Student: The target is a GntR family transcriptional regulator from Paratractidigestivibacter faecalis: MLILLLSFAPAPLRGRWNRPKSGPFAVEYVYIPIDLAAGFKYEDATGSIIKFASDKLGLKVSSIHKSVRAAMPTTEERARLQISFGQPLLEMERVAFLADGRPYEYALTRYRGDKFEYRAIDNL

The starting binder is a nanobody: QVQLQESGGGLVQPGGSLRLSCAASGSISDLLFVGWYRQPPGKQREWVATIFRGGWISYADSVKGRFAISRDNAKNTVYLQMNDLKPEDTAVYYCNAPRLPRDSWGQGTQVTVSS

This is the structural model for those sequences.
Amino acid sequence: MLILLLSFAPAPLRGRWNRPKSGPFAVEYVYIPIDLAAGFKYEDATGSIIKFASDKLGLKVSSIHKSVRAAMPTTEERARLQISFGQPLLEMERVAFLADGRPYEYALTRYRGDKFEYRAIDNL
Amino acid sequence: QVQLQESGGGLVQPGGSLRLSCAASGSISDLLFVGWYRQPPGKQREWVATIFRGGWISYADSVKGRFAISRDNAKNTVYLQMNDLKPEDTAVYYCNAPRLPRDSWGQGTQVTVSS
Repeated sequence: MLILLLSFAPAPLRGRWNRPKSGPFAVEYVYIPIDLAAGFKYEDATGSIIKFASDKLGLKVSSIHKSVRAAMPTTEERARLQISFGQPLLEMERVAFLADGRPYEYALTRYRGDKFEYRAIDNL
Repeated sequence: QVQLQESGGGLVQPGGSLRLSCAASGSISDLLFVGWYRQPPGKQREWVATIFRGGWISYADSVKGRFAISRDNAKNTVYLQMNDLKPEDTAVYYCNAPRLPRDSWGQGTQVTVSS
């Protein structure tokens, strides 16, 4: 079944507008399978979509794969993020997989390069 | 809007192979992911495999090890190589990808596995 396109504006969804004092810093494109989207509501999208799988669907996400890269914004993304031509984005692409290997959530998040930093610490 | 067209179906004996093609009318590298699906006779459409723009691939358990999904950006085509075909693989096969304002299913390509 086809994955439903859900696009989050950086509008007043739970913590996004509350993080930076000066406005939006990210745009996120989220896709979930249409057959799993039955009963999915806007307020579920403002919370943890992975927690929705466990709490409402009884499904377990077993892994999340992530990729980070530079990207240039679209005209629409520049307007929504209040950035000029030539200002880059930090793009995170991720897929959450169920225990049986089925993709549950695909998300593409594009952050203002001047407001977001990806950091990692690997403990051995 | 990018349109997707399935081809490459046919009649094959058990144990045989086919390669399906999902040809895009525009740049396939602009699609976030492409999925293959199938509808067996009298059953609901089911997921088969997905290839993501980031290079990740996932398969349904029923086809893992027998099917291989791949992408050729120069030809704007996603392939499904189907090996060791079984009668239960008989279905209409579809490819699809998220598109604005709305994606839609194509006509599909019939695969029939029969002795």

Where do they meet?

Tutor: Mostly on the target's strands. Binder L32 and F33, in CDR1, rest on target Y31 and Y106. In CDR2, F52 covers a hydrophobic patch of target V95, F97, P103 and Y106, W56 lies across neighboring strands, and R53 pairs with target E91. Numbering is sequential along each chain, with no antibody scheme. All structures and binding effects here are computed, and none has been tested experimentally.

Student: As a first step, how does the binder with F33D+A97Y compare with the start?

Tutor: It probably underperforms by a wide margin. No reliable pose emerges. Binder A97 in CDR3 only grazed target L2, while F33 lay against target Y31 and Y106. A charge may suit those rings poorly, or the added tyrosine may crowd the interface.

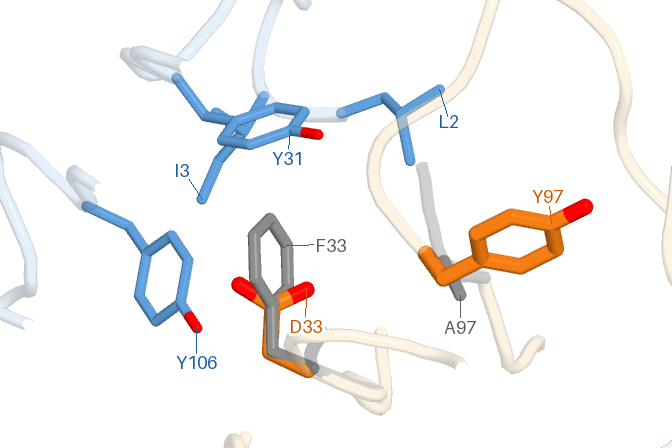
F33D+A97Y laid onto the earlier pose, with old side chains gray, new ones orange, and target L2, I3, Y31 and Y106 blue. These views use one predicted model apiece and draw its polar contacts as dashes; the text counts only contacts that most of the models share.

Student: Is R53K+G54A predicted to be an improvement?

Tutor: Yes, a predicted improvement, and it becomes the running best. The pose shifts, and binder residue 53 trades its salt bridge with target E91 for a backbone hydrogen bond to E93. Binder A54 keeps glycine's backbone bond to target E93. Alanine may stiffen CDR2, but neither edit can take the credit alone.

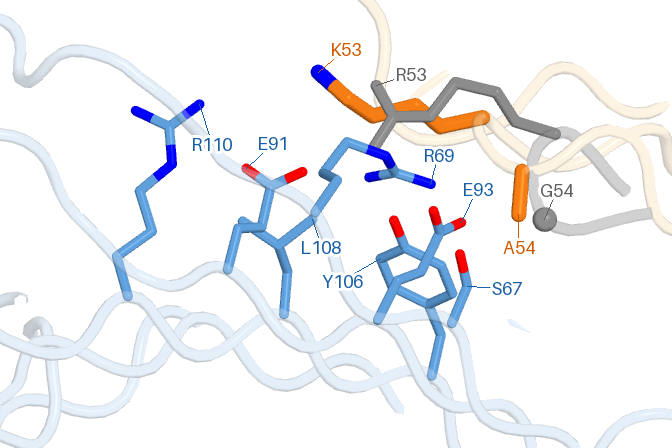
R53K+G54A near target R69, E91, E93 and R110.

Student: Does adding D103E improve affinity?

Tutor: No, modeled affinity is about steady, so the running best stays. Although the pose moves, neither acid at this CDR3 position makes lasting contact with the target.

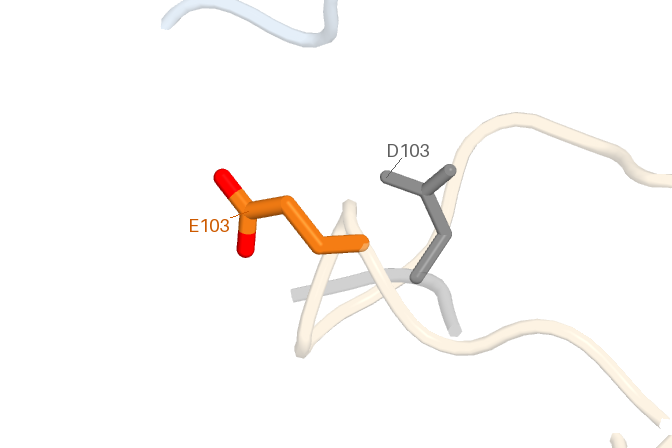
D103E, with the old binder laid onto the new pose and no target residue close enough to draw.

Student: Is F33Y+F52Y likely to strengthen binding?

Tutor: No, it probably weakens it greatly. The variant cannot be placed with confidence. Both phenylalanines lay on largely nonpolar surface around target Y106, where burying a hydroxyl without a partner could be costly. Either edit might be responsible.

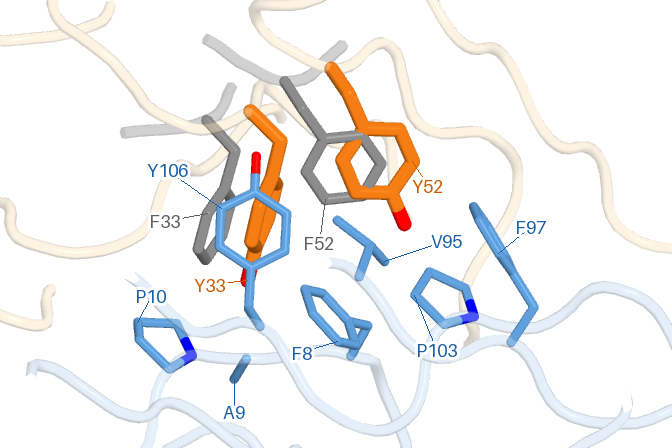
F33Y+F52Y with target F8, V95, F97, P103 and Y106.

Student: Does K53R+P101L push affinity up or down?

Tutor: Up, by prediction, making this the running best, with G54A retained. The restored arginine forms salt bridges with both target E91 and E93, and binder L101 in CDR3 brushes target L5, where proline had no stable contact. As the pose shifts, binder W47 meets target G101 and binder A54 loses its backbone bond. Arginine's broad charged tip plausibly suits the paired acids, though this step doesn't isolate it.

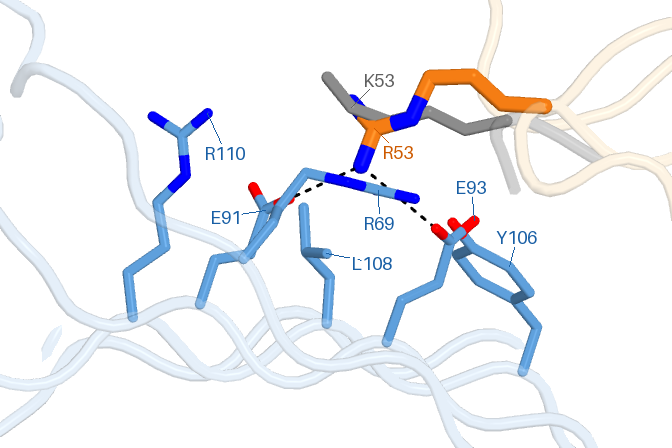
K53R among target R69, E91, E93 and R110.

Student: Does the F52W variant bind more tightly than the running best?

Tutor: No, it is expected to bind less tightly. Tryptophan keeps target V95, P103 and Y106 but loses F97. Binder W47 and S58 also let go of target G101, and binder W56 of target E93. The larger ring seems to unsettle its neighbors.

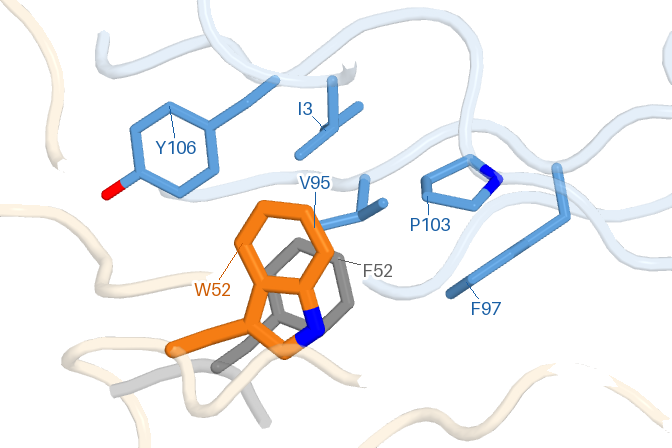
F52W against target V95, F97, P103 and Y106.

Student: How does F52W+R53K compare with the running best?

Tutor: It probably falls far short. No dependable pose remains to show the hydrophobic packing or the salt bridges. Since it fares worse than F52W alone, lysine appears a poorer choice than arginine, at least beside tryptophan.

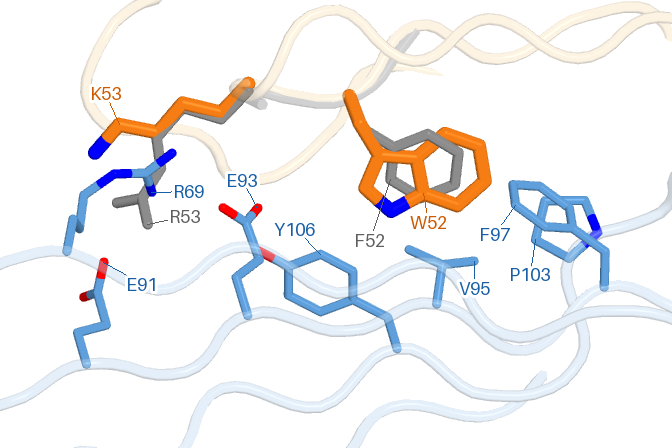
F52W+R53K laid onto the earlier pose, near target E91, E93, F97 and Y106.

Student: Would R53Y+D103F be an improvement?

Tutor: No, a predicted step backward. Tyrosine leans on target R69 and E93 without the salt bridges. Binder F103 packs against target L2 and I3, where aspartate only skimmed L2 and I34. Binder W47 gains target M1, while binder W56 loses target R94. The new packing may not repay the lost charge pairing.

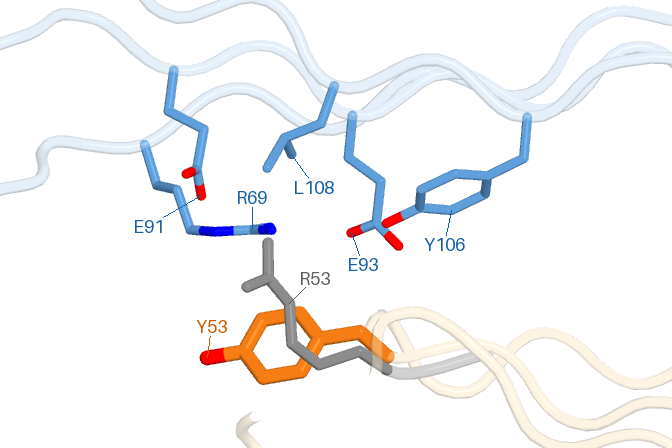
R53Y beside target R69, E91 and E93.

Student: Does L32V+R102L raise affinity?

Tutor: No, computed affinity holds roughly level, and neither edit is kept. Valine still reaches target Y31 and Y106, so a smaller hydrophobic residue seems adequate. Binder residue 102 gives up a faint touch on target L5, and binder T50 picks up target P103.

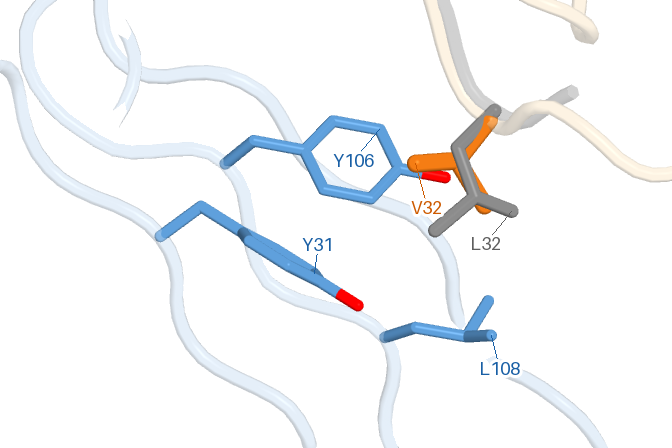
L32V near target Y31, Y106 and L108.

Student: Is R53G likely to make binding stronger?

Tutor: No, probably much weaker. Glycine hardly reaches target E93, both salt bridges vanish, and the pose shifts. This single edit is the clearest sign that the arginine is valuable, despite the like charges of target R69 and R110 nearby. Extra loop flexibility may add to the cost.

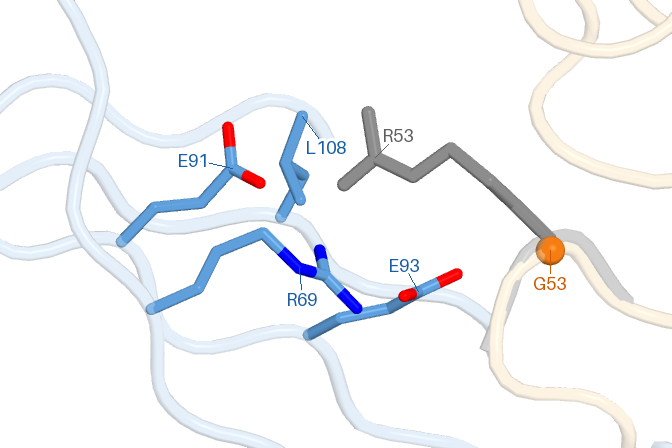
R53G with target R69, E91, E93 and L108.

Student: Which way does L32T+S104D move affinity?

Tutor: Down, in the prediction. Threonine keeps target Y106 but loses Y31, which the similarly sized valine held, so polarity may be the trouble. Binder residue 104 has no lasting contact before or after, though its new charge could still matter.

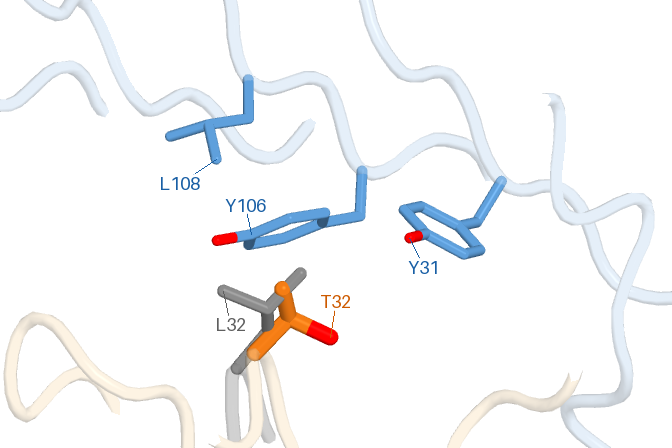
L32T beside target Y31, Y106 and L108.

Student: Does the S58F variant hold the target more tightly?

Tutor: No, far less tightly, as modeled. Binder S58 sat against target F97 and hydrogen-bonded to the backbone of target G101. Phenylalanine cannot make that bond and may not fit, although the variant's pose is too uncertain to confirm this.

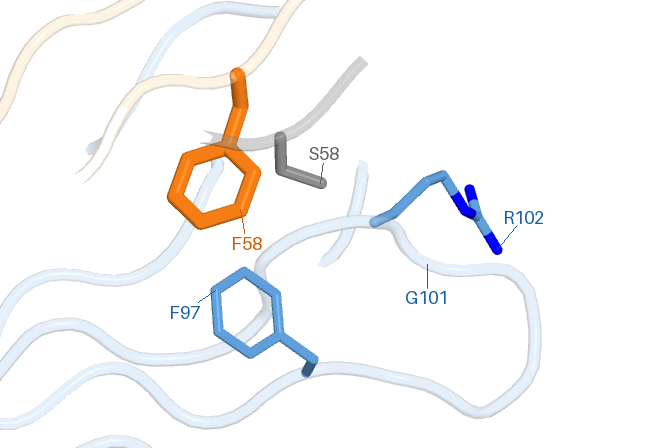
S58F near target F97, G101 and R102.

Student: How does L32Y+D103W fare against the running best?

Tutor: It probably underperforms. Tyrosine keeps leucine's contacts with target Y31 and Y106 and adds L108. Tryptophan settles against target L2 and I3, replacing aspartate's glancing contacts. With packing apparently gained, the contacts don't explain the decline.

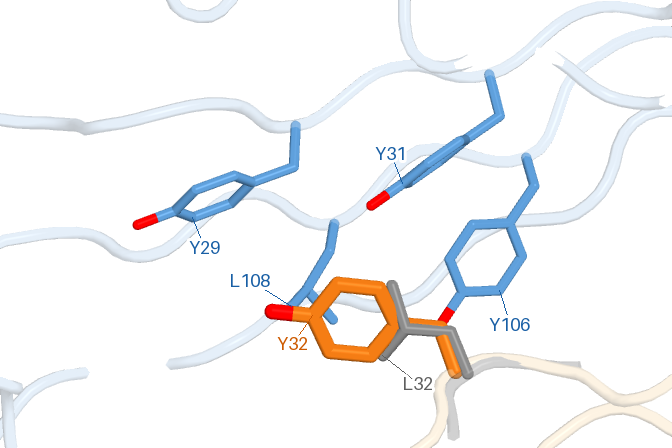
L32Y among target Y29, Y31, Y106 and L108.

Student: Is P98Q predicted to improve on the running best?

Tutor: Yes, it is a predicted improvement and is carried forward. Glutamine rests on target Y31 as proline did, but the pose shifts. Binder L100 now packs against target Y29 and makes a backbone hydrogen bond to target Y31, while binder W47 loses target G101. Removing proline's constraint may let CDR3 settle against that strand.

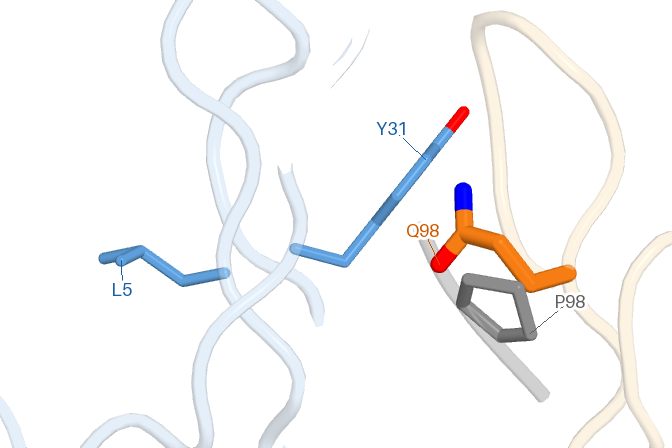
P98Q with target L5 and Y31.

Student: Does F33W improve affinity from there?

Tutor: No, expected affinity is about the same, so F33 stays. Tryptophan keeps target Y31 and Y106 and exchanges target L6 for F8. This position seems to have room for a larger ring.

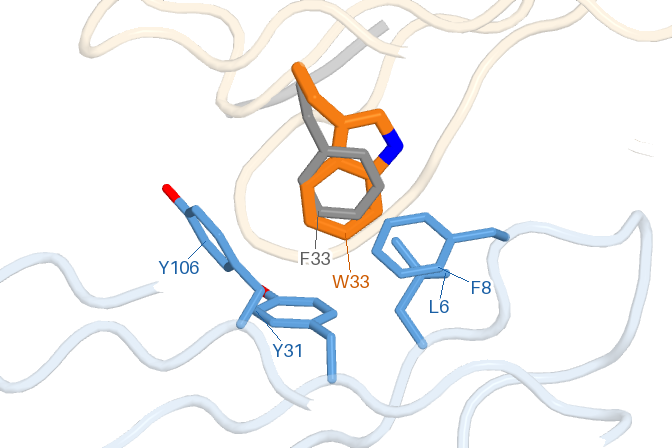
F33W among target L6, F8, Y31 and Y106.

Student: Is F52L likely to strengthen binding?

Tutor: No, it probably weakens it. Leucine retains target V95 and Y106 but misses F97 and P103. The pose moves, and binder W56 loses target S67, E93 and R94. Being hydrophobic is apparently not enough without the shape to span the patch.

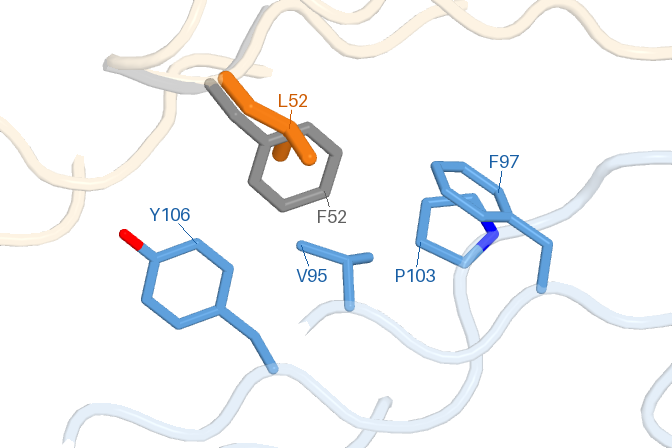
F52L against target V95, F97, P103 and Y106.

Student: Does L32P+L100I send affinity up or down?

Tutor: Down, as computed. In a shifted pose, proline holds target Y106 but loses Y31. Binder I100 preserves leucine's contacts and adds target L108. The loss at binder position 32 echoes the threonine variant, making proline the likelier cause, though the edits aren't separated.

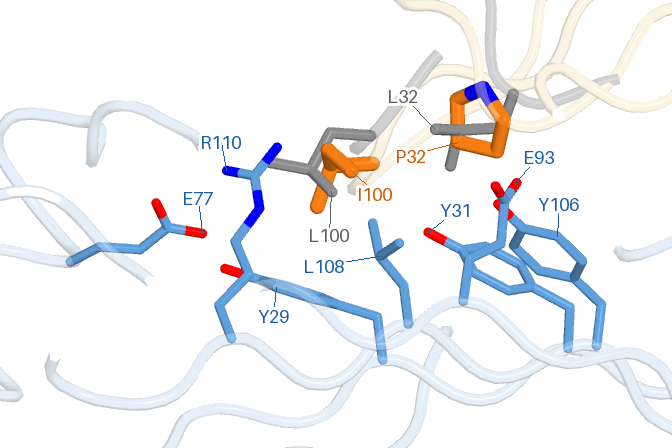
L32P+L100I near target Y29, Y31, Y106 and L108.

Student: Does the F33I+L101G variant bind more tightly than the running best?

Tutor: No, less tightly, by prediction. Isoleucine keeps target Y31 and Y106 and swaps L6 for I3. Glycine gives up the packing that binder L101 had on target L13. Binder R99 and G101 gain backbone hydrogen bonds to target Y31, but binder L100 loses its own, and binder W47 leaves target P103. Reduced nonpolar bulk at either edited position could be responsible.

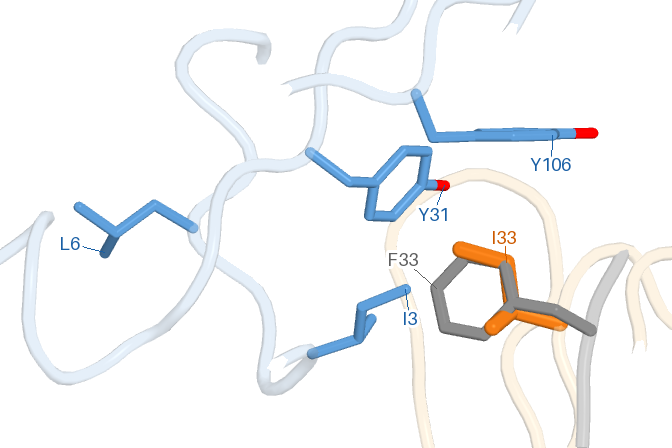
F33I among target I3, L6, Y31 and Y106.

Student: Which design is best overall?

Tutor: The one carrying G54A+P98Q+P101L, with R53 restored: QVQLQESGGGLVQPGGSLRLSCAASGSISDLLFVGWYRQPPGKQREWVATIFRAGWISYADSVKGRFAISRDNAKNTVYLQMNDLKPEDTAVYYCNAQRLLRDSWGQGTQVTVSS

It is predicted to bind far better than the start, with moderate confidence in its modeled interface.

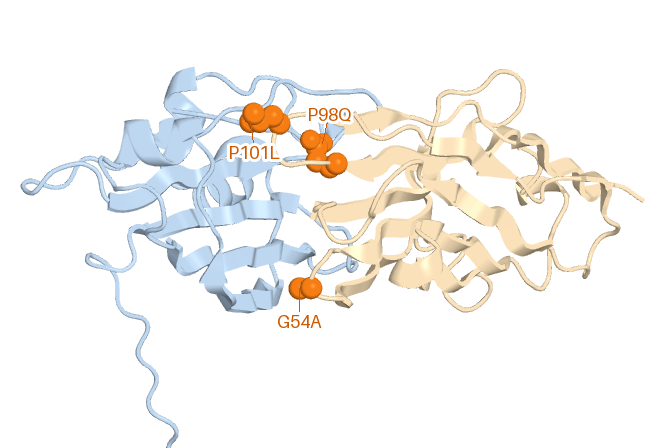
The whole final complex, with the target pale blue, the binder pale orange, and the side chains of G54A+P98Q+P101L as orange spheres.

Student: What does this target want from a binder?

Tutor: The predictions favor a closely fitted CDR2. That means phenylalanine at 52 over target V95, F97, P103 and Y106, arginine at 53 for target E91 and E93, and a small hydrogen-bonding serine at 58 for the backbone of target G101. Binder W56 and framework W47 supply further packing, though no edit probes them.

Around target Y31 and Y106, they favor leucine or valine at binder position 32 and phenylalanine or tryptophan at 33. In CDR3, they prefer glutamine to proline at 98, with binder L100 reaching target Y29 and Y31. Binder A54 and L101 belong to the favored design, but each arrived with another edit, so their own worth is uncertain.

The predictions argue against tryptophan or leucine at binder position 52, stripping the side chain from 53, and a bulky ring at 58. Paired edits also cast doubt on threonine or proline at 32, aspartate at 33, tyrosines at 33 and 52 together, and large aromatics at 103, whose extra packing comes with no predicted gain in binding.